# A nanobody interface on a coral death domain-containing protein

An aspartate on a target helix stood out at this site, with two tyrosines, a phenylalanine, a lysine and a glutamate of the starting nanobody gathered around it. The target was a death domain-containing protein from Stylophora pistillata, possibly just one domain of it. Structures and outcomes alike were computed by a predictive model, and none was measured.

Target sequence: MKDSLAYRGDDQEHANFYANQQPVTSGSGKPQFKQGTPSDDELEHLASNLGDAWKTLGRRLRIKDPKLEEIRQSNEVLSEKGYQMLRHWKGVKGSDATYQILGQALQHVLVNLRELAEEFCYEQQ

Starting nanobody: QVQLVESGGGLVQAGGTLKLSCAASGSTSGINYMAWYRQAPGKQRELVASILNSRLIMYADSVKGRFTISKDNAENTLYLRMNSLKPEDTAVYYCKAAAFGSSDDYEYWGQGTQVTVSS

Co-folded model of the target and the binder:
């Protein structure tokens, strides 16, 4: 599997554990995180794609469970729960709320949203 | 420098259809986000629909199923097709373009186009 990672057609690799890892490649194919922090607009877009994973992602971003429960109770719409969680994270971390941190959290085995990480947090190729 | 020019607004009866256009010109090569916002009198500007990286589309809940956002990359023009219009869709509609995830994020806004939906 190659090229446009979030949406690509297939090669034949693609199902065993080391085929699911993202290798570091040499040369111009090397994936790089975007610099800086995600905009609120990008976080809103991401939240609309998180679904039920929003709380698990929040834990990887080190938001405490009482805060996650507060967000769950205060918002009816699922995408808004994700958005408020991400806004809380960004508000707490400030300039440390980087694409790298977010991308690594999205790729965590318990979150397992690699395609979103590649779309939202890496430089597009 | 990027310029955004909206067109296609107007007066329409409830249930009607309008198609808004936003033509982008200038130094557009870094833009990876385009969106429609709207602002009704006395209310805050709100997101209506957006496209990120020319393919990830999001809609506000209030317009899902009625509005369709699209972009013509060759013409560098963003569209919003609005079907089944309601009086509560009455607002000034603004086009936004932005470059996110670079060393220097930047954004641009159009002047807006009025949409009025009569009952």
């Amino acid at each position: 599997m190659k090229d446009s990672l979030a949406y690509r057609g297939d090669d034949q690799e693609h199902a065993n554990f080391y085929a699911n890892q993202q290798p570091v490649t040499s040369g111009s194919g090397k994936p790089q995180f975007k610099q800086g922090t995600p905009s609120d607009d990008e976080l809103e877009h991401l939240a609309s794609n998180l679904g039920d994973a929003w709380k698990t992602l929040g834990r990887r971003l080190r938001i405490k469970d009482p805060k996650l429960e507060e967000i769950r109770q205060s918002n009816e719409v699922l995408s808004e729960k994700g958005y408020q969680m991400l806004r809380h994270w960004k508000g707490v971390k400030g300039s440390d709320a980087t694409y790298q941190i977010l991308g690594q959290a999205l790729q965590h085995v318990l979150v397992n949203l690699r395609e979103l990480a590649e779309e939202f947090c890496y430089e597009q190729q | 420098q990027v310029q955004l020019v909206e067109s296609g607004g107007g007066l329409v009866q409830a249930g009607g259809t309008l198609k808004l256009s936003c033509a982008a010109s200038g130094s557009t090569s870094g833009i990876n986000y385009m969106a429609w916002y709207r602002q009704a009198p006395g209310k805050q500007r709100e997101l209506v629909a957006s496209i990120l990286n020319s393919r990830l589309i999001m809609y506000a809940d209030s317009v899902k199923g009625r509005f369709t956002i699209s972009k013509d990359n060759a013409e560098n023009t963003l569209y919003l097709r609005m079907n089944s219009l309601k009086p509560e869709d009455t607002a000034v509609y603004y086009c936004k373009a932005a470059a996110f995830g670079s060393s220097d994020d930047y954004e641009y806004w159009g002047q807006g186009t009025q949409v009025t939906v009569s009952s």

Numbering was sequential along each chain, with no antibody scheme applied. The aspartate was Asp41, in an acidic site that also included the target's Glu42, Glu44, His45, Glu119 and Phe120. Each design made one edit to the template, the best nanobody up to that point, and was compared with it.

## Contacts from CDR2 and CDR3

With tryptophan in place of Arg55 in CDR2, predicted affinity fell. The arginine had formed a salt bridge with the target's Glu119, and the variant had no reliable pose. Losing that charge pairing was a likely cause.

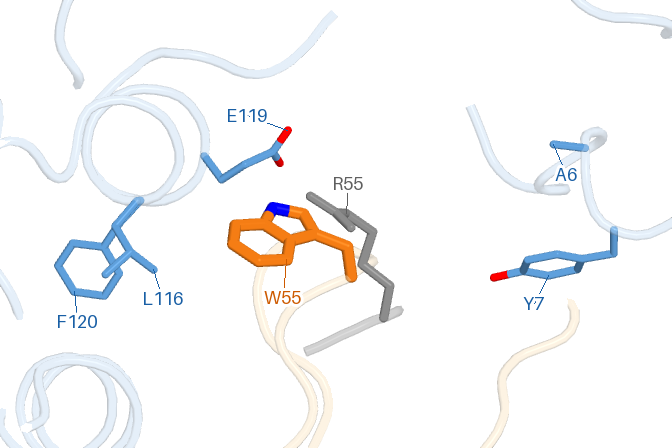
Tryptophan (orange) in place of Arg55 (gray), with target residues including Glu119 and Phe120 in blue. Each close-up shows one of several predicted models, with close polar atoms joined by dashes; the description keeps to bonds found in a majority of the models.

Serine in place of Gly101 in CDR3 weakened predicted binding. The glycine backbone had hydrogen-bonded to the target's Tyr99, whereas the variant could not be placed with confidence. Glycine allows close approaches and backbone angles that a side chain may have prevented.

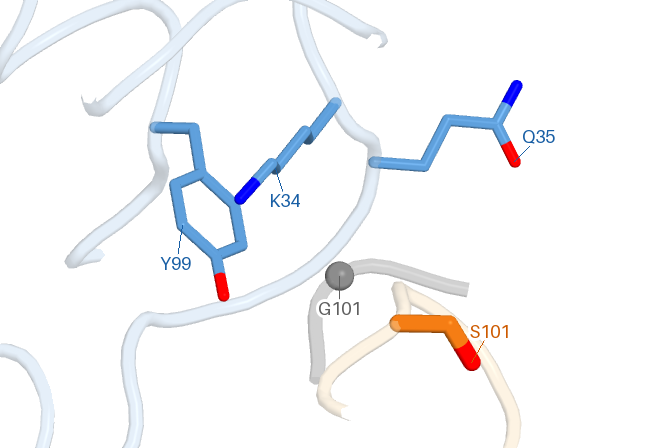
Serine in place of Gly101, with the target's Lys34, Gln35 and Tyr99.

Modelled binding was weaker with phenylalanine in place of Met58 in CDR2. The methionine had rested against the target's Glu44, His45 and Ser48. The new pose was uncertain, but a rigid ring may have been too bulky against this helix.

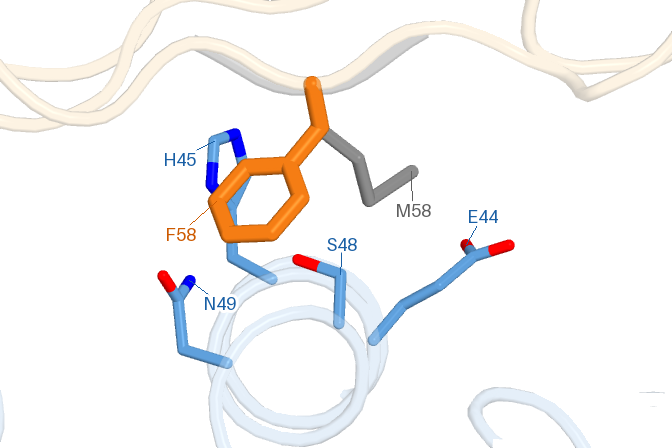
Phenylalanine in place of Met58, overlaid on the earlier pose, with the target's Glu44, His45 and Ser48.

For isoleucine in place of Leu52 in CDR2, the computed verdict was unfavorable. The leucine had packed against the target's His45 and Phe120, and no dependable arrangement emerged for its isomer. Both are hydrophobic, so the position of the branch probably mattered.

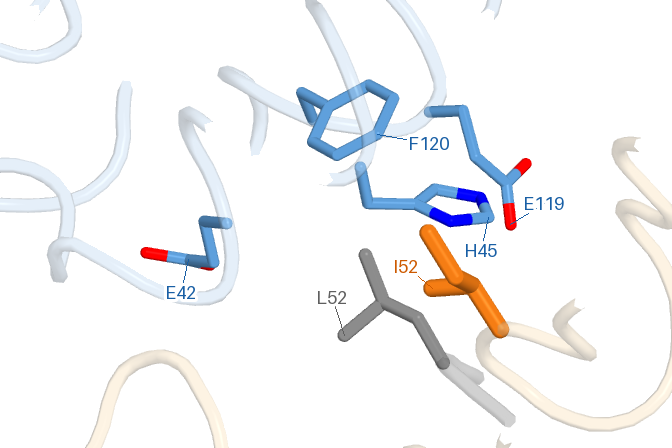
Isoleucine in place of Leu52, with the target's His45, Glu119 and Phe120.

Predicted binding worsened with leucine in place of Phe100 in CDR3. The ring had covered the target's Ser39, Asp41 and Glu42. The variant's placement was unresolved, but leucine presumably offered too little flat surface.

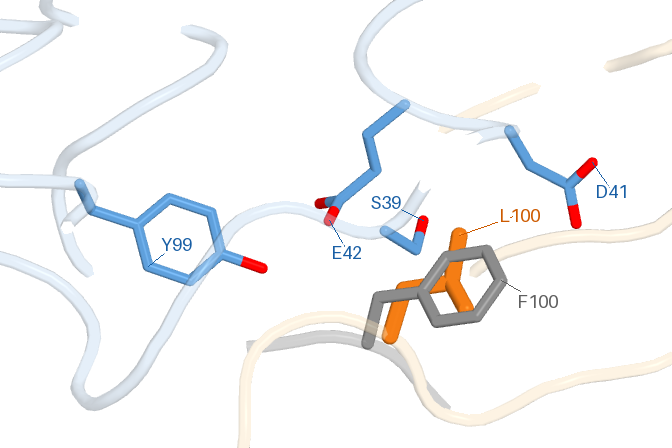
Leucine in place of Phe100, overlaid on the earlier pose, with the target's Ser39, Asp41 and Glu42.

## Around the target's His45 and Tyr99

With lysine in place of Ser50 in CDR2, computed affinity dropped. The serine had hydrogen-bonded to the target's His45, and the variant lacked a trustworthy pose. Although lysine complemented the site's acidity, it may have been too long for this spot.

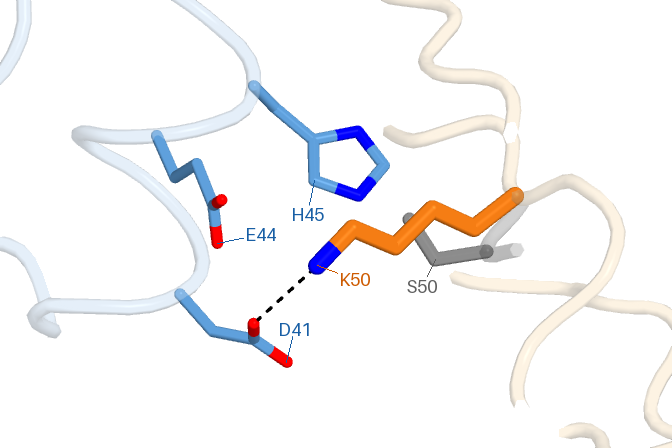
Lysine in place of Ser50, with the target's Asp41, Glu44 and His45.

Threonine in place of Gly101 weakened modelled binding. With the complex uncertain, the backbone hydrogen bond to the target's Tyr99 could not be confirmed. Like serine, threonine suggested that this CDR3 position had little tolerance for a side chain. The starting nanobody remained the template.

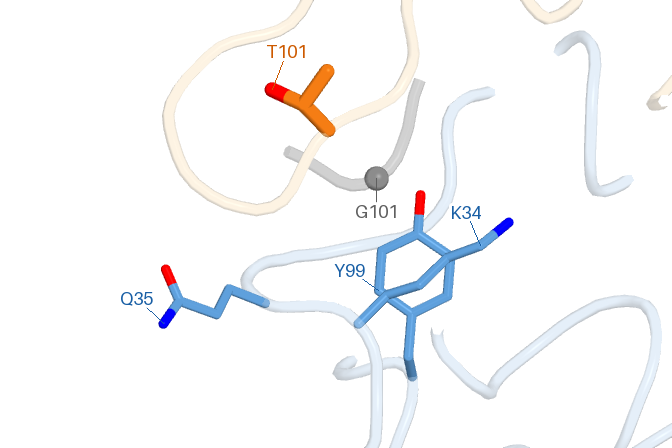
Threonine in place of Gly101, overlaid on the earlier pose, with the target's Lys34, Gln35 and Tyr99.

Predicted binding was much stronger with asparagine in place of Leu56 in CDR2. The leucine had only packed against the target's Glu119 and Phe120. Asparagine gave up Phe120 but stayed against Glu119 and hydrogen-bonded to His45, including through backbone. A neutral amide can both donate and accept hydrogen bonds, which probably suited these polar neighbors. This design became the template.

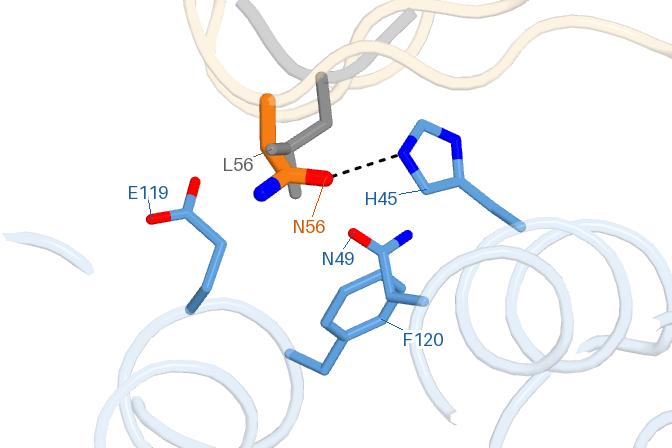
Asparagine in place of Leu56, with the target's His45, Asn49, Glu119 and Phe120.

## Around the target's Asp41 and Glu119

For serine in place of Tyr33 in CDR1, the computed verdict was strongly unfavorable. The tyrosine had lain against the target's Asp41, and the variant found no convincing pose. Serine was probably too small to replace that packing.

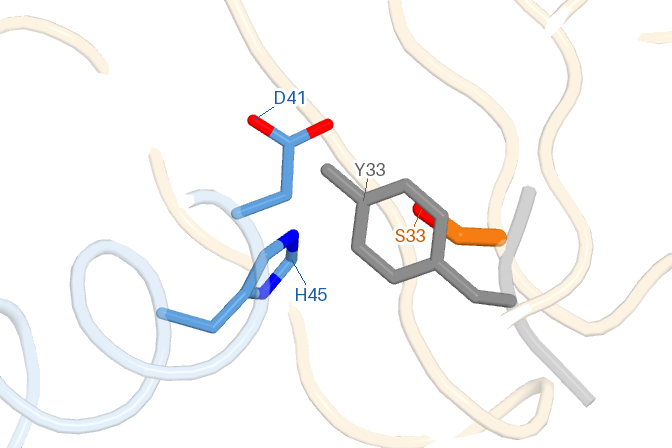
Serine in place of Tyr33, with the target's Asp41 and His45.

Modelled binding worsened sharply with glutamate in place of Asn56. The asparagine had bonded to the target's His45 while touching Glu119. No reliable complex was obtained, but a longer, negative side chain could have repelled Glu119 and disrupted those hydrogen bonds.

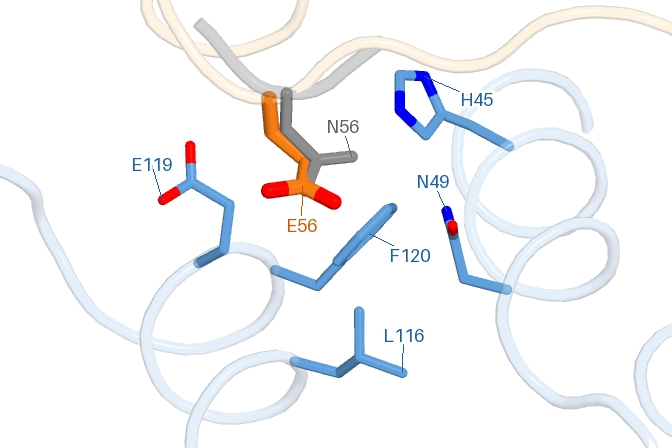
Glutamate in place of Asn56, with the target's His45, Leu116 and Glu119.

With arginine in place of Tyr33, predicted affinity fell steeply. Arginine could in principle have paired with the target's Asp41, yet the variant's position was left in doubt. Opposite charge apparently did not compensate for the ring that had packed there.

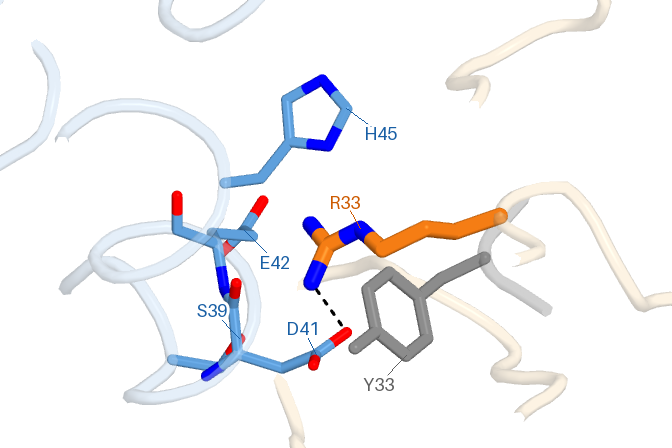
Arginine in place of Tyr33, with the target's Asp41, Glu42 and His45.

Lysine in place of Phe100 greatly weakened computed binding. The ring's contacts with the target's Ser39, Asp41 and Glu42 gave way to an uncertain pose. Together with the leucine result, this suggested that the patch needed an aromatic face, despite its negative charge.

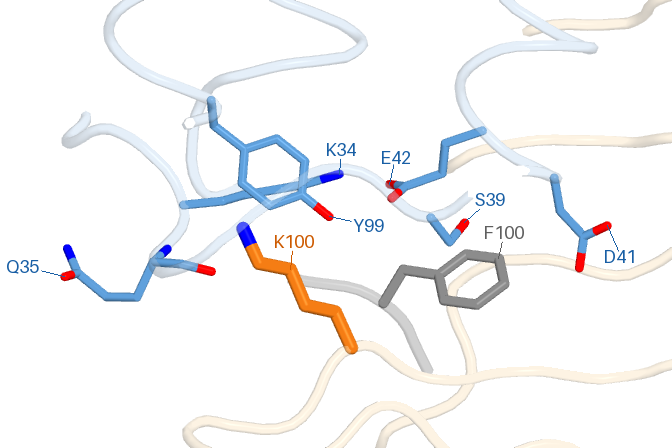
Lysine in place of Phe100, overlaid on the earlier pose, with the target's Ser39, Asp41 and Glu42.

Predicted binding was far weaker with tyrosine in place of Glu107 in CDR3. The glutamate had sat close to the like charge of the target's Asp41, but replacing it left no credible pose. The contacts did not explain this result. One possibility was that Glu107 helped position the nanobody's own Lys96, which formed a salt bridge with Asp41.

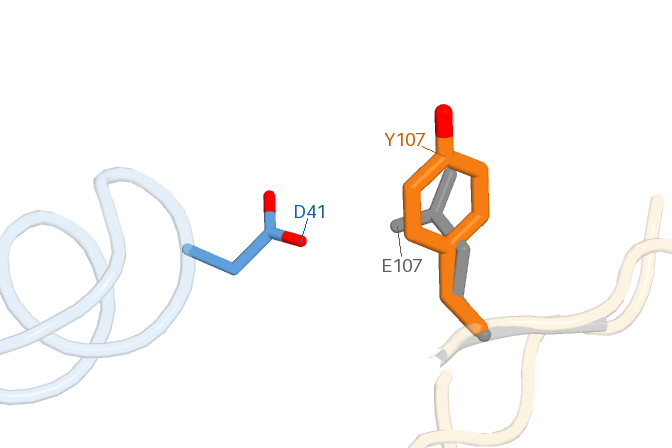
Tyrosine in place of Glu107, overlaid on the earlier pose, with the target's Asp41.

For tyrosine in place of Phe100, the modelled verdict was favorable. The ring still covered the target's Ser39, Asp41 and Glu42, and the residue gained a hydrogen bond to Asp41, while the nanobody's framework Tyr37 lost its own. Keeping the aromatic surface and adding a hydroxyl donor plausibly suited the carboxylate. The edit joined Asn56 in the template.

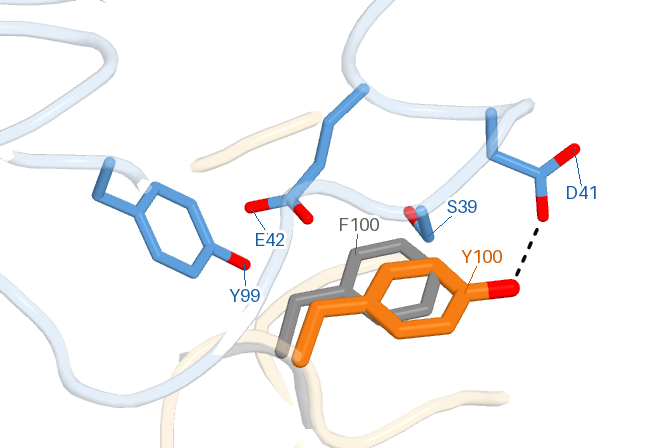
Tyrosine in place of Phe100, with the target's Ser39, Asp41, Glu42 and Tyr99.

Computed binding worsened greatly with aspartate in place of Tyr33. The ring that had packed on the target's Asp41 was gone, and the variant could not be reliably positioned. Repulsion may have contributed, but the serine and arginine results pointed to ring loss as the shared cause.

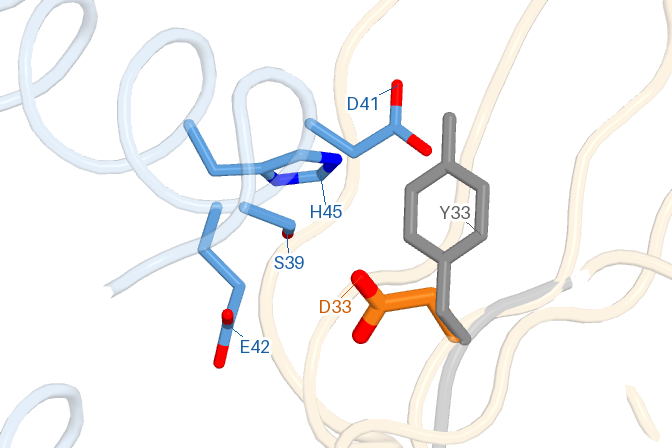
Aspartate in place of Tyr33, overlaid on the earlier pose, with the target's Asp41 and Glu42.

## Along the target's Glu44, His45 and Ser48

With alanine in place of Met58, predicted affinity rose. Whereas methionine had touched the target's Glu44, His45 and Ser48, alanine met only His45. Elsewhere, the nanobody's Tyr37 regained its hydrogen bond to Asp41, and its framework Leu47 came against Glu44. Its Leu52 exchanged contact with Glu42 for Glu119, and its Asn56 lost a hydrogen bond to Glu119 present in the template. Less bulk may have let the nanobody settle better on the helix, consistent with the phenylalanine result. The edit was retained.

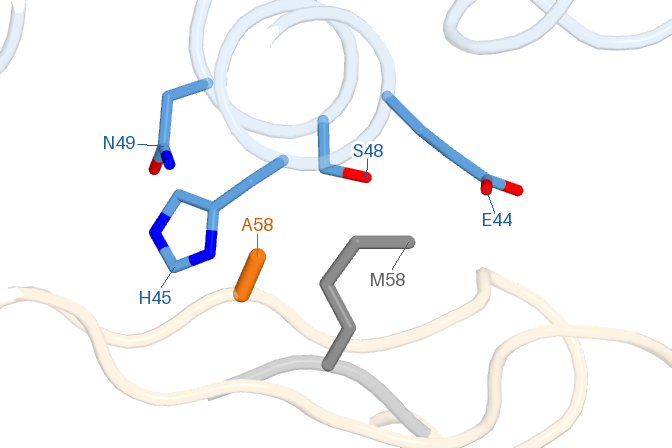
Alanine in place of Met58, with the target's Glu44, His45, Ser48 and Asn49.

## The resulting complex

The best design carried asparagine in place of Leu56, alanine in place of Met58 and tyrosine in place of Phe100. Its predicted binding was far better than that of the starting nanobody, and its interface was modelled with confidence.

Final nanobody: QVQLVESGGGLVQAGGTLKLSCAASGSTSGINYMAWYRQAPGKQRELVASILNSRNIAYADSVKGRFTISKDNAENTLYLRMNSLKPEDTAVYYCKAAAYGSSDDYEYWGQGTQVTVSS

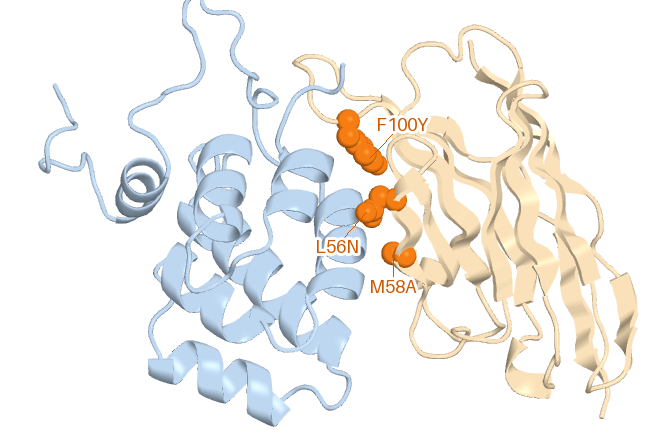
The whole final complex, with the target in pale blue, the nanobody in pale orange and side chains that differ from the start as orange spheres.

## What the target wanted from a binder

Around the target's Asp41, the predictions favored aromatic rings at nanobody positions 33 and 100, with tyrosine best among the residues tried at each. They also favored keeping Gly101 beside the target's Tyr99, and Glu107 despite its charge. Along the target's His45, Glu119 and Phe120, they favored a small hydrogen-bonding serine at nanobody position 50, leucine at 52, a positive arginine at 55, a neutral amide at 56 and a small side chain at 58.

The nanobody's Tyr37 and Lys96 also bonded to Asp41, its Asn53 to Glu119 and its Asp61 to Ser79, but these positions were never varied.

The predictions argued against extra bulk at positions 50, 58 and 101, against isoleucine at 52 and against acidic side chains at 33 and 56. Although the site was acidic, they also disfavored positive charge wherever it was introduced, at positions 33, 50 and 100.